Editing a minibinder against a DUF4375 domain

A leucine that follows a pair of prolines in a loop was the most distinctive residue of the binding site on this target, a DUF4375 domain-containing protein from Blastocatellia. Alongside that loop lay helices bearing aromatic and acidic side chains, and the starting design, an 88-residue minibinder, reached across both regions. All structures and binding outcomes here were computed predictions, with no measured affinity behind them.

Target sequence: METEDPLAGIWNDLPLTDDVDENLAWYRRLTRVQQVIYSTSNLTAEVYNGGFHQYFDNSSGLNAPEAADNFQELGLDDVADLVKEAMLVFGSDFPRDREARQAFLEAIPGDEPSEWNPFFLLDDRFYEIIKIPGAPPLHDEDRLTVALKNLVVKADS

Starting binder sequence: MSREDVVVRIEKEDPKDFPPEYERAIRIPELPEDLRKELIEALEKKLGGSVVIIERDGDLIIGELPYGEFHRHLIKDFAKYHGAPYVA

This is the structural model for those sequences.
């Protein structure tokens, strides 16, 4: 079960541009709980939808370093490590600038998904590790859903 | 519960009936109605509006985003859950 509306109101002053400093300032104005929910949920939604390629191609990919740290804070160290592996596709100096990430991704040659999509195997690993251990393959929740519910309960007490 | 009488098969399909961003499509032929409904529910629940599904003559046609692979992973898990052979 998802936590209802912990992100209410955060979208009102979302930057209209991809400017790194403006987007980081917006992120930093969120409460700590909101930072954790936003960063990890957005990454997960993007990766479910179009893989790490989509995540890094979109503006919210600028928060990948924060998402990795926040997965670790939730006790999802294997997911955090996977996000860090995905970031390293760009090299040791992760580009927060969206145009830089897009240019990098557009330059990758190849005829097959395993060639032109450097995240192909990482996406598959993400889908496997995000599952709750021992749960049926079609179980409604994942490890993030459970971790975020626990985070919200703990913050309210 | 085993559905050894069913094969979950993924076949290439023409994406012509999908919005332009869905540049590829797959077809899952000959699923019994109960399994089709269950798979549609699972895909929509996990992927929400990011998955587009057409039912045609007992087949499921699924539009694919260029980099999206989660629906294929879900279909494989679905076959495993029902004890059905999976062919891609």
């Amino acid at each position: 079960m998802e936590t209802e509306d912990p992100l209410a109101g955060i979208w009102n002053d979302l930057p209209l541009t991809d400017d790194v400093d403006e987007n980081l300032a917006w992120y930093r104005r969120l409460t700590r709980v909101q930072q954790v929910i936003y960063s990890t949920s957005n990454l997960t939604a993007e990766v479910y939808n179009g893989g790490f390629h989509q995540y890094f191609d979109n503006s919210s990919g600028l928060n990948a370093p924060e998402a990795a740290d926040n997965f670790q804070e939730l006790g999802l160290d294997d997911v955090a490590d996977l996000v860090k592996e995905a970031m390293l596709v760009f090299g040791s100096d992760f580009p927060r600038d969206r145009e830089a990430r897009q240019a990098f991704l557009e330059a990758i040659p190849g005829d097959e998904p395993s060639e032109w999509n450097p995240f192909f195997l990482l996406d598959d690993r993400f889908y496997e590790i995000i599952k709750i251990p021992g749960a049926p393959p079609l179980h409604d929740e994942d490890r993030l859903t459970v971790a975020l519910k626990n985070l919200v309960v703990k913050a309210d007490s | 519960m085993s559905r050894e009488d069913v094969v979950v098969r993924i076949e290439k399909e023409d994406p012509k009936d999908f919005p332009p961003e869905y540049e590829r499509a797959i077809r899952i032929p000959e699923l019994p109605e109960d399994l089709r409904k269950e798979l549609i529910e699972a895909l929509e629940k996990k992927l929400g509006g990011s998955v587009v599904i057409i039912e045609r003559d007992g087949d499921l046609i699924i539009g694919e985003l260029p980099y999206g692979e989660f629906h294929r992973h879900l279909i494989k898990d679905f076959a495993k859950y029902h004890g059905a052979p999976y062919v891609a």

In the starting model, the binder's first helix met the target loop, with Ala42 against target Leu138 and Lys45 and Lys46 nearby. A binder loop placed Ser50 by target Asn49, and another brought Tyr67 and Glu69 to target His53 and Phe120. The second helix contributed Phe70, His73, Asp77 and Tyr81. Each mutant was made from the template, meaning the best design up to that point, and compared with it. All edits were in the binder.

Glu38→Tyr + Lys45→Arg + Asp77→Tyr made the modelled interaction much weaker and was discarded. In the template, Glu38 grazed target Leu138, while Lys45 and Asp77 formed salt bridges with target Asp140 and Lys131. The mutant had no reliable pose. Arginine keeps a positive charge but tyrosine gives up a negative one, so losing the Lys131 pairing was a plausible cause, though untested on its own here.

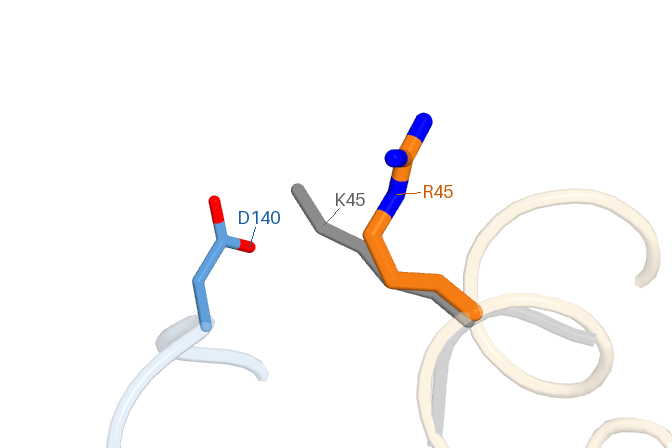
Lys45→Arg near target Asp140, with the mutant laid onto the template's pose, the old side chain gray, the new one orange and target residues blue. Each close-up shows one of several predicted models, with close polar atoms joined by dashes; the description keeps to bonds found in a majority of the models.

With Leu65→Ala + Phe70→Leu, the modelled interaction weakened, and the template stayed. Leu65 had made no steady target contact, whereas Phe70 had rested against target Tyr48 and Tyr127. Leucine is greasy but lacks a flat ring to lay against tyrosines. That may have mattered, but the mutant could not be placed with confidence, and the alanine might also have disturbed its loop.

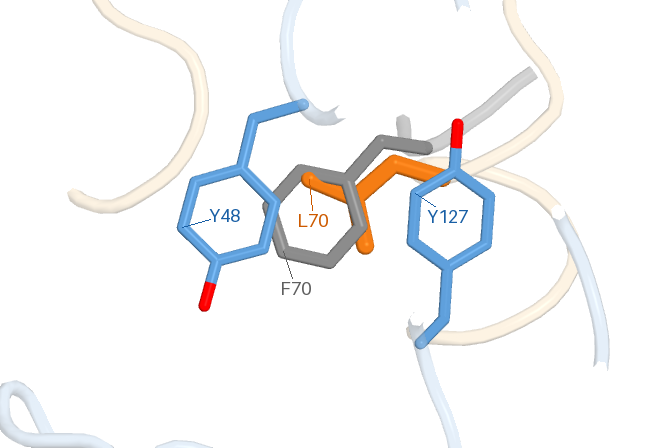
Phe70→Leu beside target Tyr48 and Tyr127.

Ser50→Thr + Phe78→Glu gave a far weaker modelled interaction and was also dropped. Ser50 had hydrogen-bonded to target Asn49, and Phe78 had no lasting contact with the target. No dependable pose emerged to show what changed. Threonine's extra methyl group might have crowded the loop, or a charge at position 78 might have been hard to accommodate.

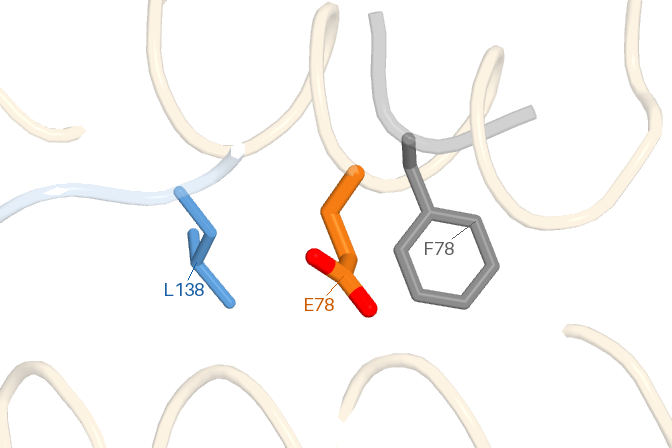
Phe78→Glu with target Leu138.

Glu69→His strengthened the modelled interaction, and this mutant became the template. The glutamate had lain against target Phe120. Histidine kept that contact and also packed against target Asp123 and hydrogen-bonded to it. With target Asp123 and Asp124 both close, replacing a negative charge with a ring that can donate hydrogen bonds probably suited the patch. The gain came even though binder His73 lost its hydrogen bonds to target Asp124 and Lys131.

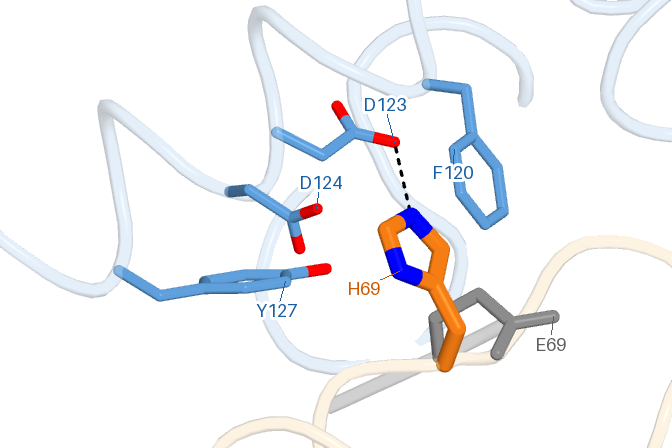
Glu69→His among target Phe120, Asp123, Asp124 and Tyr127.

Under Lys46→Arg + Arg56→Lys + His69→Leu, the modelled interaction became much weaker, so His69 was kept. Arg46 retained the lysine's hydrogen bond to the backbone of target His139 and added another to that of Leu138. Position 56 stayed clear of the target. Leu69 lay against target Gly50 and Tyr127, giving up Phe120 and Asp123, while binder Tyr67 and Tyr81 lost touch with target His53 and Pro136. Leucine's inability to hydrogen-bond to the aspartate was a likely contributor, though the edits were not separated.

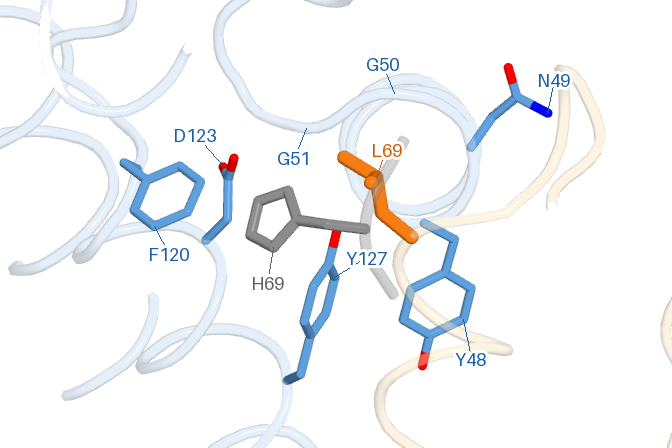
His69→Leu with target Gly50, Phe120, Asp123 and Tyr127 among its neighbors.

Ala42→Phe + Lys46→Arg left the modelled interaction far weaker and was rejected. Ala42 had sat against target Leu138, and Lys46 had reached the backbone of target His139. The mutant's placement was uncertain. A phenyl ring may have been too large for space that a methyl group had occupied, although the arginine could have shared the blame.

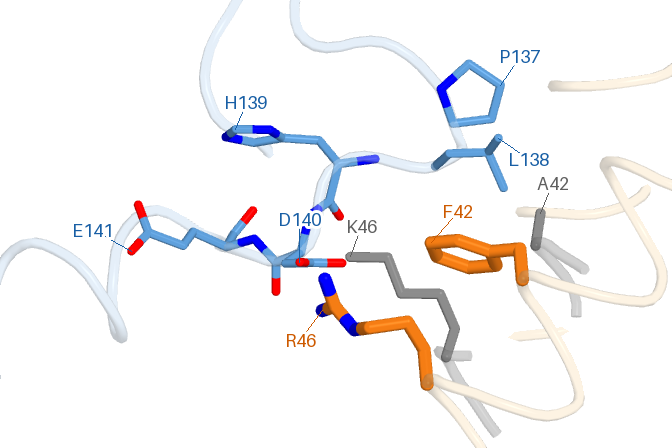
Ala42→Phe + Lys46→Arg, laid onto the template's pose, by the target loop from Pro137 to Glu141.

Ala42→Val by itself weakened the modelled interaction greatly, and the template was unchanged. The alanine's contact with target Leu138 gave way to a model with no trustworthy pose. Valine branches close to the backbone, which can be awkward in a tightly packed helix, but there were no contacts to support that explanation.

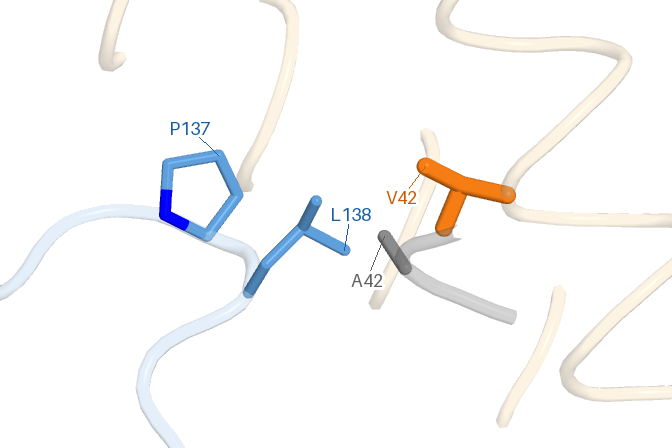
Ala42→Val beside target Pro137 and Leu138.

For His69→Arg + Phe70→Tyr, the modelled interaction was about the same, and neither edit was adopted. Arg69 still lay against target Phe120 and exchanged the hydrogen bond to target Asp123 for a salt bridge with Asp124. Tyr70 met target Tyr48 and Tyr127 just as phenylalanine had. The pair seemed to preserve the same chemistry, a donor facing the acids and a ring facing the tyrosines.

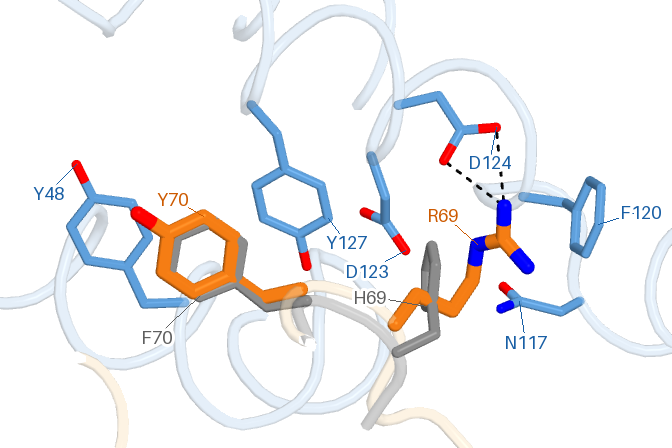
His69→Arg + Phe70→Tyr with target Tyr48, Phe120, Asp123, Asp124 and Tyr127.

Ile28→Val + Ala42→Val made the modelled interaction stronger and supplied the new template. Val42 touched target Pro137 as well as Leu138, extending a nonpolar contact. Binder Lys45 gained a hydrogen bond to the backbone of Leu138, and binder Asp77 was no longer close to the like charge of target Glu128. Val42 alone had fared badly on the same template, so the difference lay with position 28, a strand residue with no steady target contact before or after. Trimming it may have let the binder accommodate Val42, but the contacts did not show how.

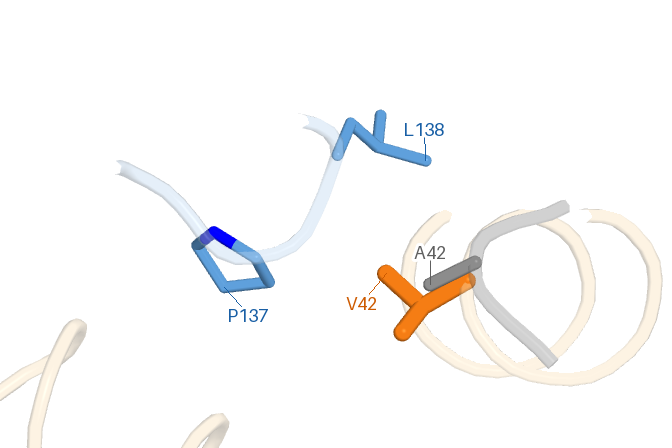
Ala42→Val next to target Pro137 and Leu138.

A much weaker modelled interaction followed Val42→Ser + Lys45→Asn, which was set aside. Ser42 still touched target Leu138 but no longer Pro137. Asn45 only brushed target Asp140, losing the lysine's salt bridge to it and its contacts with Leu138. Binder Glu41 also came away from Leu138. A small polar side chain was probably a poor partner for proline and leucine, though both edits loosened the hold on this loop.

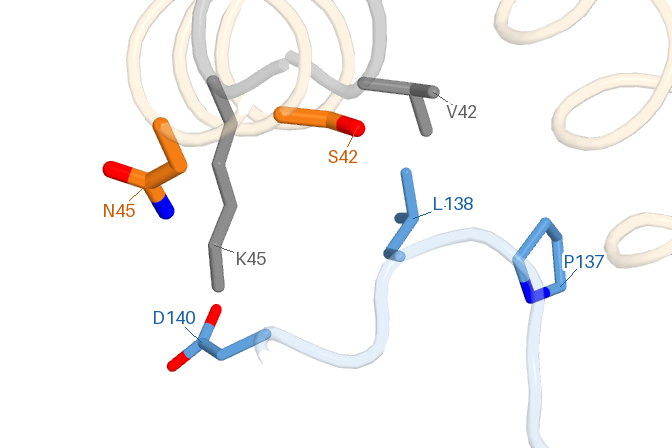
Val42→Ser + Lys45→Asn by target Pro137, Leu138 and Asp140.

Lys45→Ala + Ser50→Asp left the modelled interaction essentially unchanged, and the template stood. Ala45 scarcely reached target Leu138 and made neither the backbone hydrogen bond nor the salt bridge to target Asp140. Asp50 hydrogen-bonded to target Asn49, as serine had. Unless the aspartate compensated, Lys45 was worth less than its contacts suggested, as is common for exposed salt bridges. That cast more suspicion on Ser42 in the previous mutant.

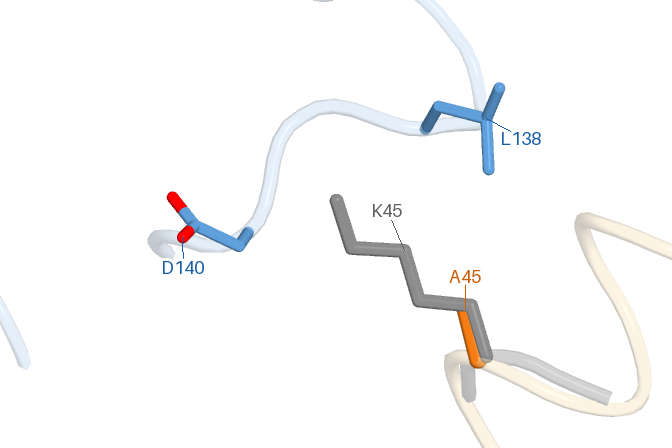
Lys45→Ala near target Leu138 and Asp140.

The modelled interaction became far weaker with Lys46→Glu + Lys76→Glu, and both lysines were retained. Glu46 lost the hydrogen bond to the backbone of target His139 and put a negative charge near target Asp140. Position 76 lost its faint contact with target Glu128, and binder Val42 slipped off target Pro137. Both edits reversed a charge near a target acid, so repulsion was a reasonable inference.

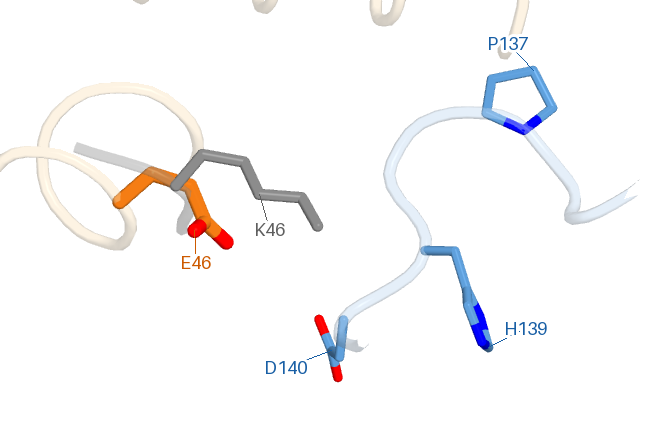
Lys46→Glu with target Pro137, His139 and Asp140.

Asp77→Ala sharply weakened the modelled interaction and was not kept. The aspartate had packed against target Lys131 and formed a salt bridge with it, and without it no convincing pose was found. This single edit isolated the position. Together with the earlier mutant carrying Tyr77, it suggested that the pairing with Lys131 helped hold the second helix in place.

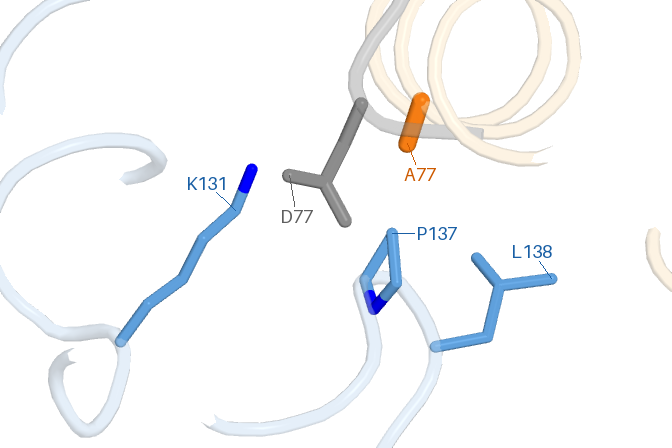
Asp77→Ala with target Lys131, Pro137 and Leu138.

Leu47→Asn + Tyr67→Arg produced little change in the modelled interaction, so the template carried on. Position 47 remained at the fringe, near target Tyr48. Arg67 kept the tyrosine's contacts with target Gly50, His53 and Trp116, reached Gln54, hydrogen-bonded to His53 and formed a salt bridge with Asp57. Meanwhile, binder Glu41, Val42 and Lys45 lost contacts with target Pro137 and Leu138. Gains on one side of the site may have been offset on the other.

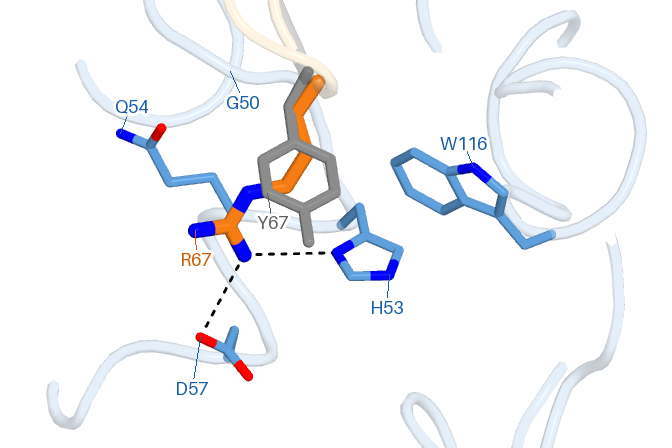
Tyr67→Arg among target Gly50, His53, Gln54, Asp57 and Trp116.

With Lys80→Glu + Ala84→Leu, the modelled interaction grew stronger, and both edits passed into the template. Neither position, one in the second helix and one in the loop after it, touched the target steadily before or after. Binder Tyr67 even lost its contacts with target Gly50 and Trp116. The contacts therefore did not explain the gain, which may have arisen within the binder's own fold.

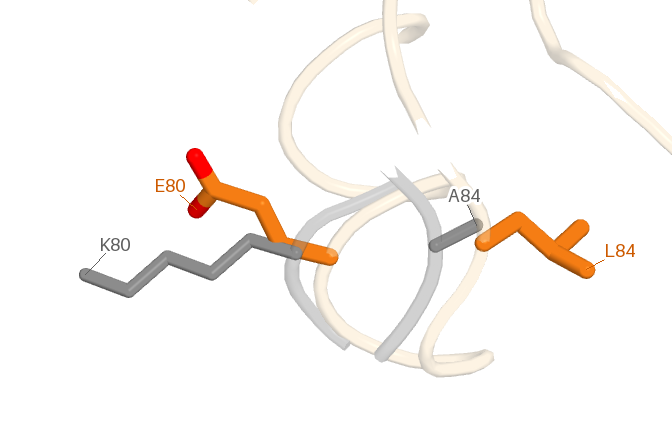
Lys80→Glu + Ala84→Leu, with no target residue close enough to be drawn.

Tyr81→Ile weakened the modelled interaction, and the tyrosine stayed. Its ring had lain against target Pro136 and Pro137, whereas isoleucine only skimmed Pro137 and Leu138. Binder Glu41, Val42 and Lys45 also lost contacts with that loop. Aromatic rings stack well on prolines, and the shorter, branched side chain probably could not cover the same surface.

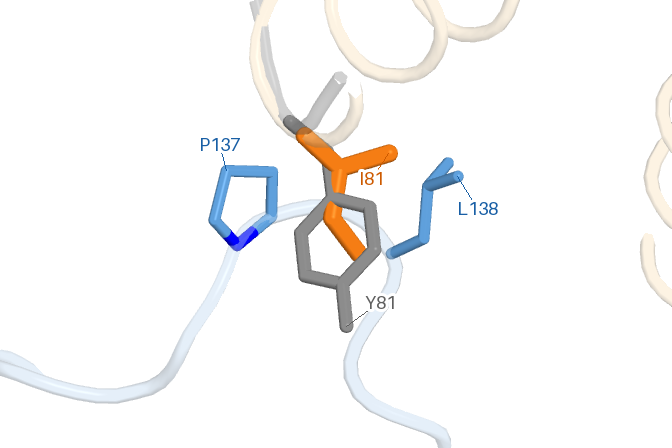
Tyr81→Ile beside target Pro137 and Leu138, with the old binder laid onto the new pose.

Leu47→Ser + Leu65→Ile + Phe78→Ser gave a stronger modelled interaction and was carried forward. Ser47 gave up a marginal contact with target Tyr48, while Ile65 and Ser78 settled against target Asn49 and Pro137, which their predecessors had only grazed. Binder Arg24 reached target Glu112, and Lys46 gained a hydrogen bond to the backbone of Pro137. Binder Ser50 now packed against Asn49 without hydrogen-bonding, and Lys45 lost its packing against target Leu138 and Asp140. The binder appeared to have shifted its seating, and no single edit could be credited.

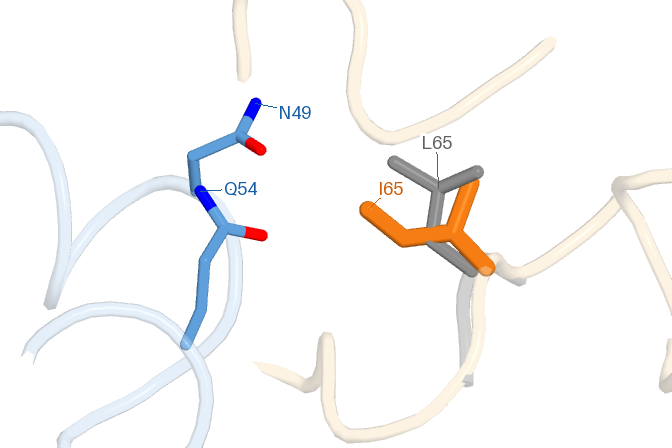
Leu65→Ile with target Asn49 and Gln54.

That mutant was the best design overall, with a confidently predicted interface and a modelled interaction far stronger than at the start. It carried Ile28→Val + Ala42→Val + Leu47→Ser + Leu65→Ile + Glu69→His + Phe78→Ser + Lys80→Glu + Ala84→Leu.

Final binder sequence: MSREDVVVRIEKEDPKDFPPEYERAIRVPELPEDLRKELIEVLEKKSGGSVVIIERDGDLIIGEIPYGHFHRHLIKDSAEYHGLPYVA

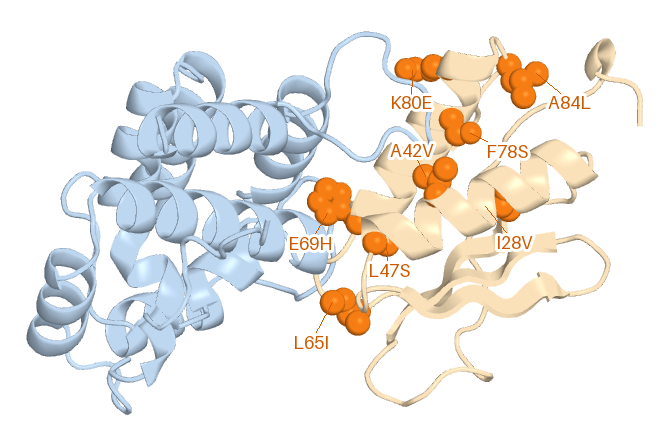
The whole final complex, with the target pale blue, the binder pale orange and the side chains that differ from the start as orange spheres.

For this target, the predictions favored an acid at binder position 77 to pair with target Lys131, and a hydrogen-bond donor such as histidine at 69, facing target Phe120, Asp123 and Asp124. They favored an aromatic ring at binder position 81 over the target's prolines and, less certainly, another at 70 between target Tyr48 and Tyr127. Target Pro137 and Leu138 were best met by a compact nonpolar side chain at binder position 42, although valine helped only in company with Val28. Lysine at binder position 46, bonding to the target loop's backbone, was present in every template, while positions 45 and 67 seemed more tolerant.

The predictions argued against removing the acid at binder position 77, replacing the ring at 81 with isoleucine, or putting glutamate at 69 beside the target's aspartates. On the less direct evidence of combined edits, they also disfavored leucine at 69 or 70, a bulky or polar residue at 42, and negative charges at 46 and 76, near target Asp140 and Glu128.